A nanobody against a PqqD family protein from Bacillaceae

The starting design is a 117-residue nanobody (VHH) that sits against strands and adjoining loops of its target, a PqqD family protein from Bacillaceae. All structures and effects described here come from computation, and none has been measured by experiment.

Target sequence: MRRQYIRNDECEATQLNDEWLILNTNNFTVTKVNEVGGFCWNLLSEIQTISDLAYAVEKHFDGAGSNEKVRQELSEFMNELLKCELIHLVS

Starting nanobody: QVQLVESGGGLVQPGGSLRLSCAASRSLSDFLGVGWYRQAPGKERESVASHLINGNTRYADSVKGRFTISRDNAKNTVYLQMNSLKPEDTAVYYCTTVDLRSHRQSWGQGTQVTVSS

Structure prediction before any mutation:
């Protein structure tokens, strides 16, 4: 029921100015993410659930919005990262 | 646009060494990442080594400890030093880059490496 996510080993992120760029070294594709996305990417070095990420985002960022909104946005973000092959499901 | 020209391939005995070169038509500082891929007959292209603008390098598990990626920025050239070569390293080796600004990927035409006793 609760999905667990972790980043793929083949992906490397770098921050250039206010942008985060994630390179998939298997296919040399680039995905751009915002500051919240980069924060989540760092956490995804270890297994995370949406609840884990939402809690961390709400603690770190002022004005993140309601827990429901944050969780919905994170769910959509995880789906995008899965589609881009930057993360995978553990369970 | 960038042109990438690989060289240094050839026929080598198991346990031997080769150094591949990839000359780029632009400064290496223009790339988010540079890398080496290989494709053996009948197999999918696979990543071998990469060097990111932040200095990080990555290697496929099958080549760790034997291959080293490096750069010479003055010559706009990326290298792959291949030591302790094995028959399973036989493939066409491709240089690739990702443009820092456009994120466009570019590929060289490849150089053949054959490891055979």
């Amino acid at each position: 029921m609760r999905r667990q996510y972790i980043r793929n080993d083949e992906c490397e992120a770098t921050q250039l100015n206010d942008e985060w760029l994630i390179l998939n070294t298997n296919n040399f594709t680039v995905t751009k993410v915002n500051e919240v996305g980069g924060f989540c990417w760092n956490l995804l070095s270890e297994i995370q659930t949406i609840s884990d990420l939402a809690y961390a985002v709400e603690k770190h960022f002022d004005g993140a919005g309601s827990n429901e909104k944050v969780r919905q946005e994170l769910s959509e973000f995880m789906n995008e990262l899965l589609k881009c092959e930057l993360i995978h499901l553990v369970s | 646009q960038v042109q990438l020209v690989e060289s240094g391939g050839g026929l080598v005995q198991p346990g031997g060494s080769l150094r591949l070169s990839c000359a780029a038509s632009r400064s290496l500082s223009d790339f988010l990442g540079v890398g080496w891929y290989r494709q053996a007959p009948g197999k999918e292209r696979e990543s071998v080594a990469s060097h990111l603008i932040n200095g990080n390098t990555r290697y496929a598990d099958s080549v760790k400890g034997r291959f080293t990626i490096s750069r010479d920025n003055a010559k706009n050239t990326v290298y792959l030093q291949m030591n302790s070569l094995k028959p399973e390293d036989t493939a066409v080796y491709y240089c690739t880059t990702v443009d820092l600004r456009s994120h466009r990927q570019s590929w060289g035409q490849g150089t053949q490496v054959t490891v055979s006793s």

Residues are numbered sequentially along each chain, not by an antibody scheme. The target's Phe28 is surrounded by the binder's Tyr37 (framework), Ser50 (CDR2), and Thr96, Val98 and Gln105 (CDR3). Binder Tyr37, Ser47 and Gln105 hydrogen-bond to the target backbone between Thr25 and Phe28. Leu32 of CDR1 and His103 of CDR3 meet the target's Val30, while Leu52, Asn56 and Arg58 of CDR2 gather around its acidic Glu12. Each round mutates the current lead, the best design so far, and is compared with it.

Round 1. The mutation is Thr96 to Ile, at a CDR3 position resting against the target's Phe28. Predicted affinity increases, and the variant becomes the current lead. Ile96 keeps the contact, and binder Gln105 gains a hydrogen bond to the Phe28 backbone. Isoleucine is branched like threonine but wholly nonpolar, which probably suits the aromatic ring better.

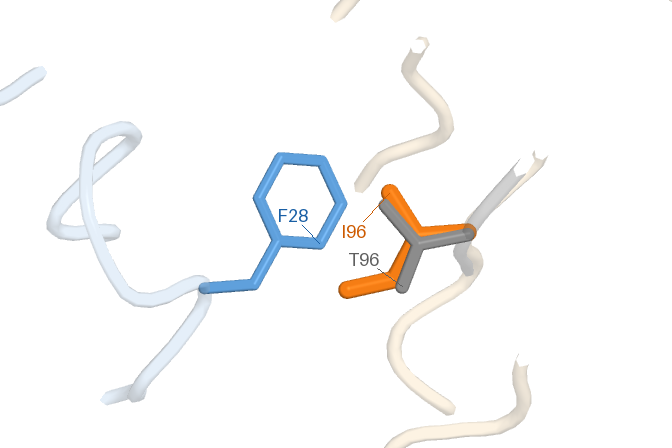
Thr96 to Ile beside Phe28, with the old side chain in gray, the new one in orange and target residues in blue. The close-ups each come from a single predicted structure, whose polar contacts are dashed; the text goes by what most predictions agree on, which may be fewer bonds.

Round 2. Gly35 of CDR1, which only grazes the target's Phe28, is changed to Phe. The modelled interaction gets weaker. The new ring reaches target Leu23, Thr25 and Phe28, and binder Trp107 also meets Phe28. However, binder Ser50 loses touch with Thr25 and Phe28, and Tyr37 loses its hydrogen bond to the target's Asn27 backbone. The added bulk seems to displace its neighbours.

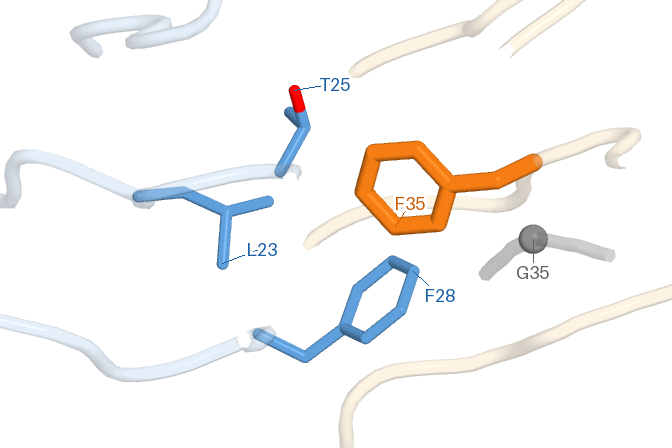
Gly35 to Phe, with target Leu23, Thr25 and Phe28.

Round 3. Three mutations come together: Ser50 to Val, Asn56 to Arg and Gln105 to Arg. On the target, Ser50 touches Thr25 and Phe28, Asn56 hydrogen-bonds to Glu12, and Gln105 lies against Phe28 while bonding to the backbone of Asn27 and Phe28. Predicted binding is improved, and all three are carried forward. Val50 keeps the same partners, Arg56 forms a salt bridge with Glu12, and Arg105 retains the Phe28 packing and the Asn27 bond. Binder Leu32 also reaches target Thr14. Extra nonpolar surface and charge pairing may both help, but their shares cannot be separated.

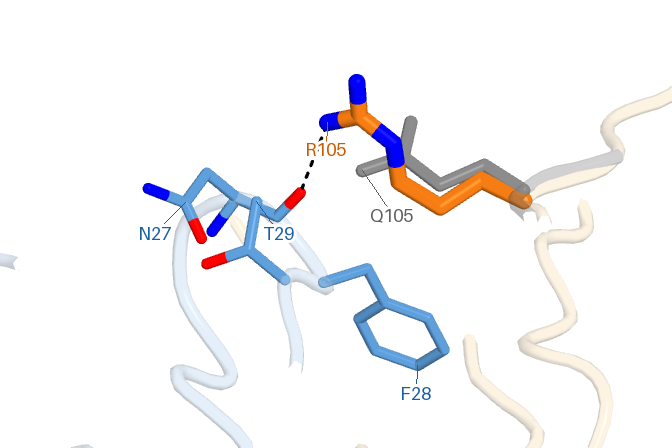
Gln105 to Arg, with target Asn27, Phe28 and Thr29.

Round 4. In CDR3, Thr97 to Ile is paired with Arg105 to Ile. Thr97 hardly meets the target's Phe28, whereas Arg105 lies on it and bonds to the Asn27 backbone. The modelled interface deteriorates. Ile97 remains marginal, and binder Asn54 gains a hydrogen bond to target Thr14. Ile105 still touches Phe28 but cannot donate the bond to Asn27, a plausible source of the loss.

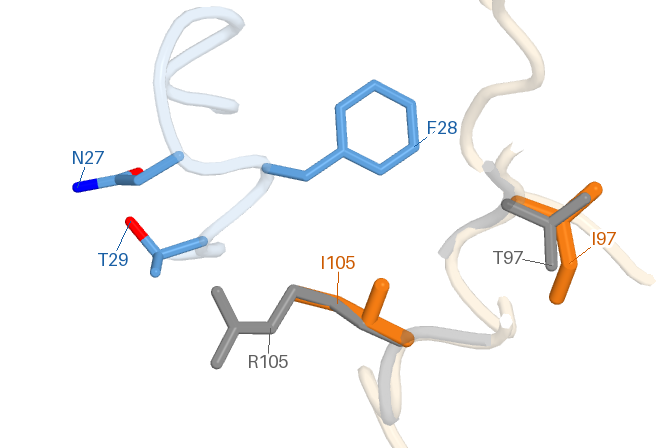
Arg105 to Ile and Thr97 to Ile, with target Asn27, Phe28 and Thr29.

Round 5. CDR3 receives Ile96 to Met, His103 to Phe and Arg105 to Ile. The original residues contact the target at Phe28, at Val30, and at Asn27 and Phe28, respectively. Predicted affinity decreases sharply. The variant cannot be placed reliably on the target, so there are no contacts to interpret and no single mutation to blame.

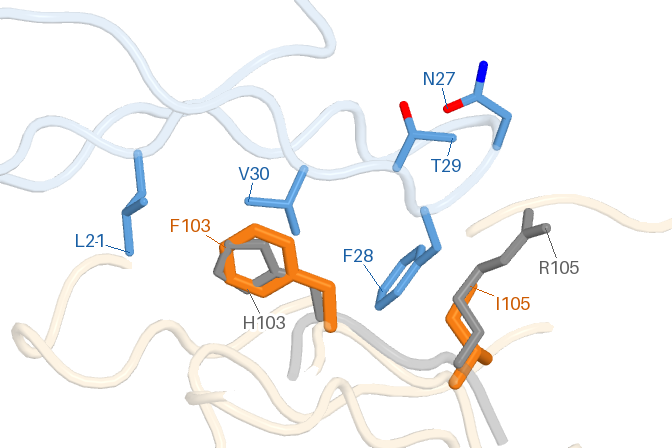
His103 to Phe and Arg105 to Ile, with target Leu21, Asn27, Phe28, Thr29 and Val30.

Round 6. Arg105 to Thr is tested alone, replacing the side chain that spans the target's Phe28 ring and Asn27 backbone. Predicted binding is reduced. Thr105 touches Phe28 without bonding to Asn27; binder Leu100 leaves target Leu16, while binder Asn54 gains a bond to target Thr14. Threonine is polar but probably too short to do both of arginine's jobs.

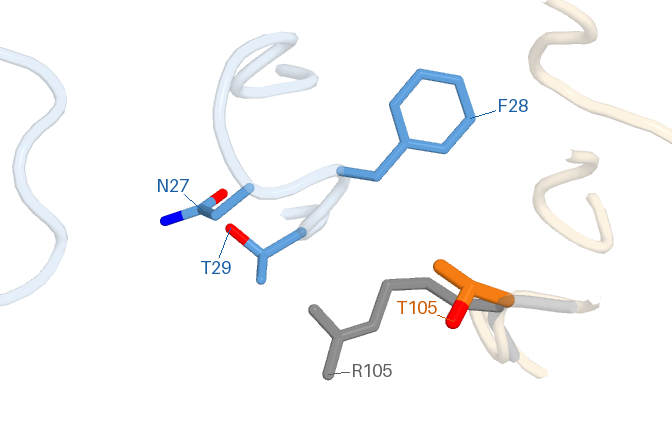
Arg105 to Thr, with target Asn27, Phe28 and Thr29.

Round 7. The mutation Leu32 to Asn alters the CDR1 residue that covers the target's Thr14, Leu21 and Val30. The modelled interaction gets weaker. Asn32 barely reaches any of them. An amide is presumably a poor substitute for leucine's hydrocarbon on this largely nonpolar patch.

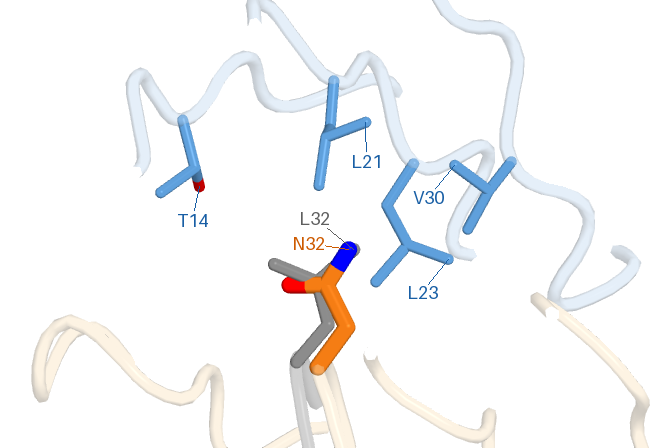
Leu32 to Asn, with target Thr14, Leu21, Leu23 and Val30.

Round 8. Gly33 to Ala in CDR1 accompanies Val50 to Ser in CDR2. Gly33 skims the target's Phe28, and Val50 sits against Thr25 and Phe28. Predicted binding is about the same, and the current lead stays. Ser50 keeps valine's partners, and Ala33 brushes target Leu23. Binder His103 gains target Leu21, while binder Leu32 and Leu100 lose target Thr14 and Leu16, respectively. Either both mutations matter little or their effects cancel.

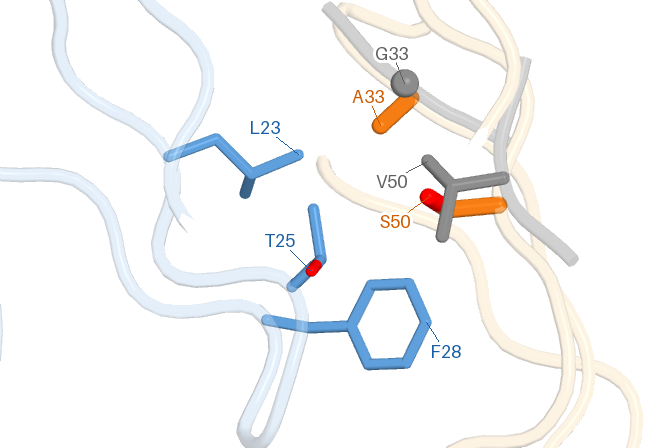
Val50 to Ser and Gly33 to Ala, with target Leu23, Thr25 and Phe28.

Round 9. Val50, adjoining the target's Thr25 and Phe28, is changed to Leu. Predicted affinity decreases. Leu50 touches the same residues, so the contacts do not explain the result. A space that accommodates serine or valine may simply be tight for leucine.

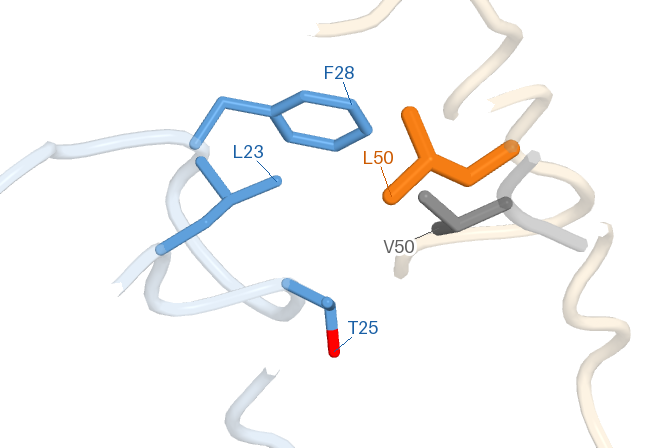
Val50 to Leu, with target Leu23, Thr25 and Phe28.

Round 10. Thr97 to Val removes a hydroxyl from a CDR3 residue at the fringe of the target's Phe28. Predicted binding is essentially unchanged, and the mutation is not kept. Val97 has no consistent contact with the target, suggesting that this side chain contributes little.

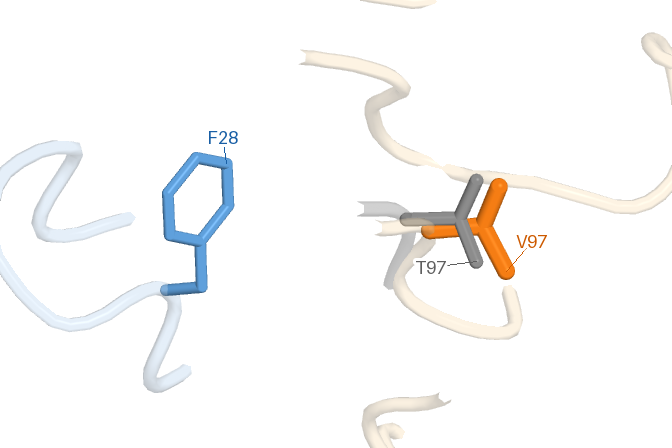
Thr97 to Val, with target Phe28.

Round 11. Thr97, with its faint contact to the target's Phe28, now becomes Ile on its own. The modelled interaction holds about steady, leaving the current lead in place. Ile97 is just as peripheral, although binder Asn54 bonds to target Thr14 and binder Val98 reaches target Val30. This points to Arg105 to Ile as the costly mutation in round 4.

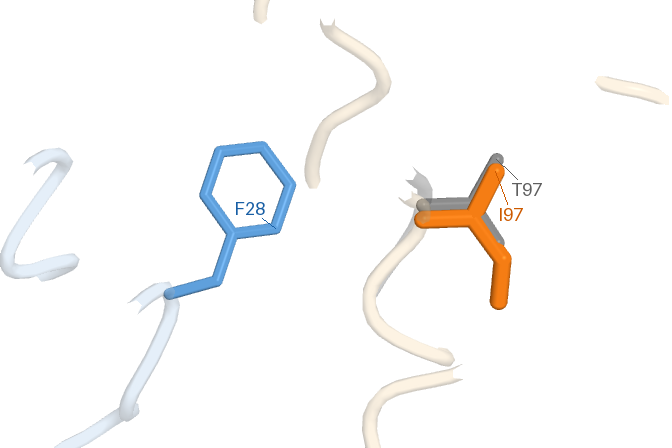
Thr97 to Ile, with target Phe28.

Round 12. Gly33 to Ala is combined with Leu52 to Val in CDR2. Gly33 lies at the edge of the target's Phe28, and Leu52 rests on Glu12 and Leu23. The modelled interface improves, and both mutations enter the current lead. Val52 keeps only Glu12, while Ala33 lightly touches Leu23. These contacts offer no clear explanation. A smaller residue at 52 and a less flexible one at 33 might let the loops settle better, but neither is tested alone.

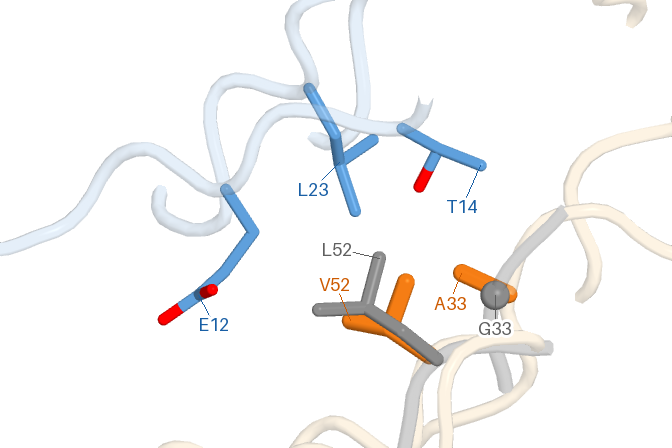
Leu52 to Val and Gly33 to Ala, with target Glu12, Thr14 and Leu23.

Round 13. The mutations are Leu32 to Tyr, Arg58 to His and Ile96 to Leu. On the target, Leu32 covers Thr14, Leu21 and Val30, and Ile96 meets Phe28; Arg58 by now lies along Glu10 and Thr25, forming a salt bridge with Glu10. Predicted binding is reduced. Yet Tyr32 adds packing with Leu23 and hydrogen bonds to Thr14 and the backbone of Glu12 and Leu21, and binder Asn54 also bonds to Thr14. Leu96 stays on Phe28, while His58 touches Thr25 and bonds to Glu12. Losing the Glu10 salt bridge, or changing shape at 32 or 96, may outweigh the added contacts.

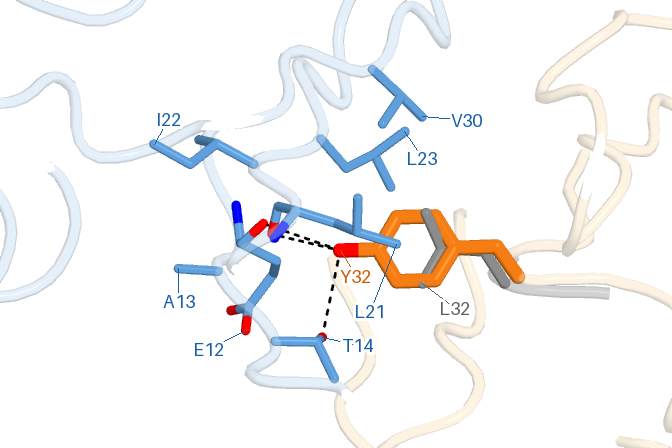
Leu32 to Tyr, with target residues including Glu12, Thr14, Leu21, Leu23 and Val30.

Round 14. Leu32 to Arg, Val52 to Arg and Arg56 to Lys are made together. Leu32 occupies the target's Thr14, Leu21 and Val30 patch, Val52 touches its Glu12, and Arg56 pairs with that glutamate. The modelled interaction gets much weaker. Arg52 reaches target Leu23, and both it and Lys56 form salt bridges with Glu12. Arg32, however, scarcely touches the patch, and binder Arg58 leaves target Thr25. Lost nonpolar packing and crowded positive charges are both plausible causes.

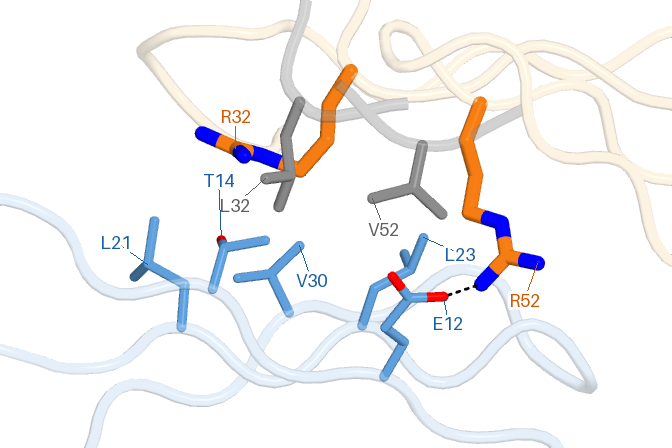
Val52 to Arg and Leu32 to Arg, with target Glu12, Thr14, Leu21, Leu23 and Val30.

Round 15. CDR3 takes Ile96 to Thr, His103 to Leu and Arg105 to Gln. Ile96 and Arg105 flank the target's Phe28, Arg105 bonds to its Asn27 backbone, and His103 touches its Val30. Predicted affinity decreases steeply. Thr96 and Gln105 still meet Phe28, but the Asn27 bond is absent. Leu103 spreads over target Leu21, Val30 and Lys32, and binder Ala33 and Tyr37 also gain contacts. Undoing the gain of round 1 probably accounts for part of the drop.

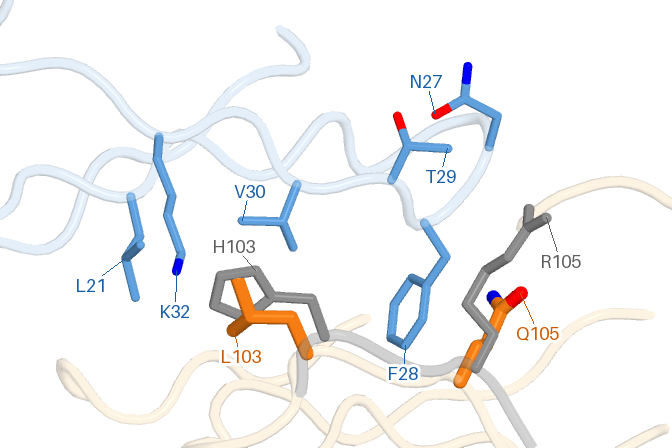
His103 to Leu and Arg105 to Gln, with target Leu21, Asn27 to Val30, and Lys32.

Round 16. Gly35 to Met is paired with Arg58 to Leu. Gly35 is only just in reach of the target's Phe28, while Arg58 touches Thr25 and forms the salt bridge with Glu10. The modelled interface deteriorates severely, and no dependable binding arrangement emerges. Bulk at 35, as in round 2, and the missing charge at 58 could each contribute.

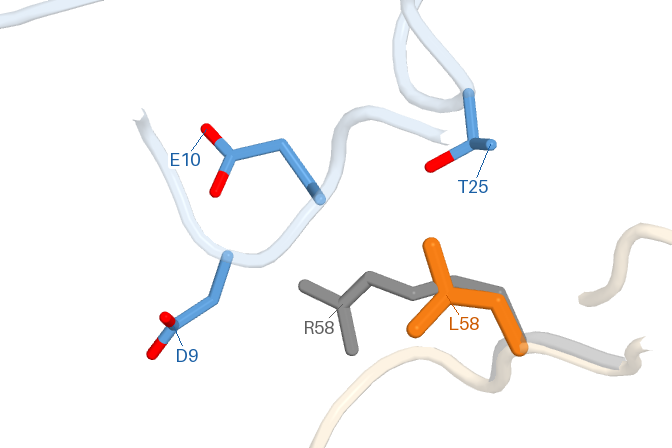
Arg58 to Leu, with the variant laid onto the earlier design's pose beside target Asp9, Glu10 and Thr25.

Round 17. The mutations are Val52 to Leu, His103 to Leu and Arg105 to Gln, at positions touching the target's Glu12, Val30, and Asn27 and Phe28, respectively. Predicted binding is reduced. Leu52 regains target Leu23, Leu103 adds target Leu21 and Lys32, and Gln105 bonds to the backbone of both Asn27 and Phe28. The contacts do not account for the loss, but they show that a backbone bond from position 105 is no guarantee of a good result.

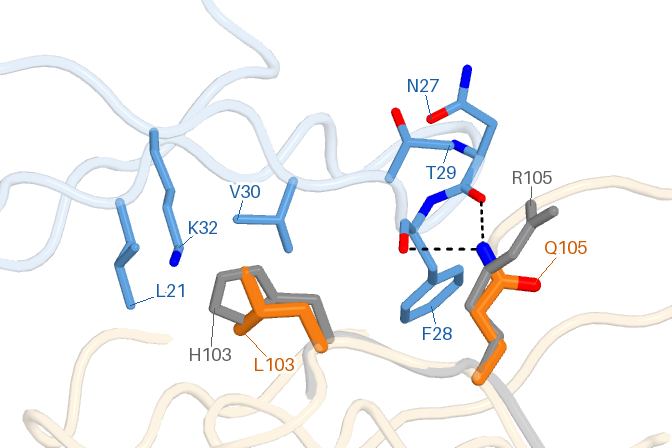
Arg105 to Gln and His103 to Leu, with target Leu21, Asn27 to Val30, and Lys32.

Round 18. Ile96 to Thr alone restores the starting residue beside the target's Phe28. Predicted affinity decreases. Thr96 still touches the ring, and binder Tyr37 gains contact with target Asn26 and a bond to the Thr25 backbone. The result mirrors round 1 and supports a preference for nonpolar surface here.

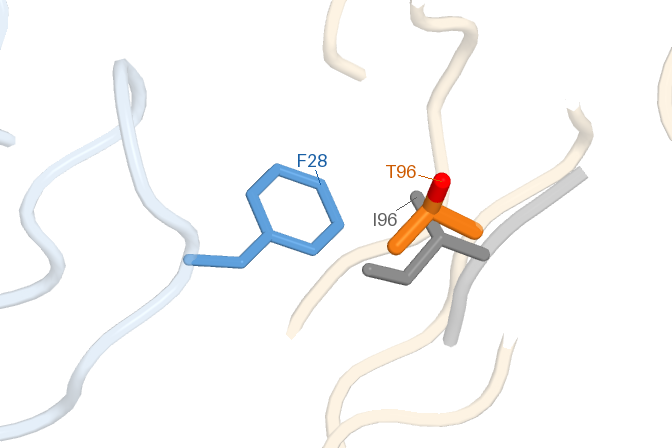
Ile96 to Thr, with target Phe28.

Round 19. In CDR2, Asn54 to Thr joins Arg56 to Asn. Asn54 hydrogen-bonds to the target's Ala13 backbone, and Arg56 forms a salt bridge with its Glu12. Predicted binding is practically unchanged, and the current lead is retained. Thr54 rests against target Thr14, and Asn56 hydrogen-bonds to Glu12. The salt bridge appears replaceable, at least in this pairing.

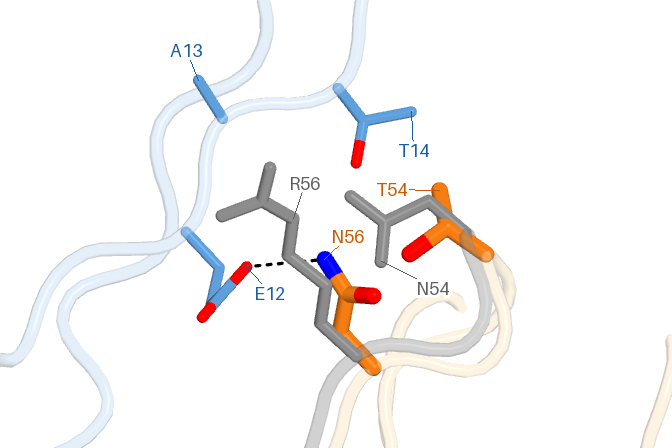
Arg56 to Asn and Asn54 to Thr, with target Glu12, Ala13 and Thr14.

The best design overall comes from round 12 and carries Gly33 to Ala, Ser50 to Val, Leu52 to Val, Asn56 to Arg, Thr96 to Ile and Gln105 to Arg. Its predicted binding is greatly improved over the start, though the modelled interface is only moderately certain.

Final nanobody: QVQLVESGGGLVQPGGSLRLSCAASRSLSDFLAVGWYRQAPGKERESVAVHVINGRTRYADSVKGRFTISRDNAKNTVYLQMNSLKPEDTAVYYCITVDLRSHRRSWGQGTQVTVSS

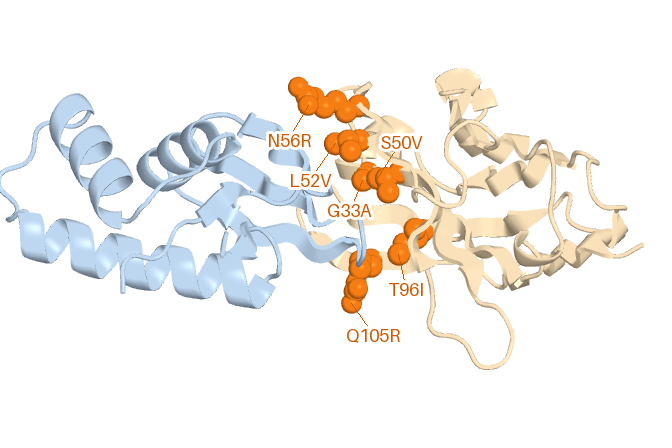
The whole final complex, with the target in pale blue, the binder in pale orange and side chains that differ from the start as orange spheres.

The predictions favor a binder that encloses the target's Phe28 with compact nonpolar side chains, here Ile96, Val50 and Val98, with the clearest evidence for Ile96. They favor a long hydrogen-bond donor at binder position 105, where arginine lies across that ring and reaches the Asn27 backbone. The target's Thr14, Leu21 and Val30 patch is best served, among the residues tried, by Leu32, with His103 alongside. At the target's acidic Glu10 and Glu12, the favored arrangement is Arg58, a hydrogen-bonding or positive residue at 56, and Val52, the last supported only together with Ala33. Binder position 97 tolerates substitution.

The predictions argue against bulk at binder position 35, leucine at 50, asparagine at 32, and threonine or isoleucine at 105. Combinations that remove Arg58, replace His103 or crowd more positive charge around the target's Glu12 also fare poorly, although their individual causes remain unresolved. Additional contacts alone do not raise predicted affinity, and good fit around the target's Phe28 appears to count for more.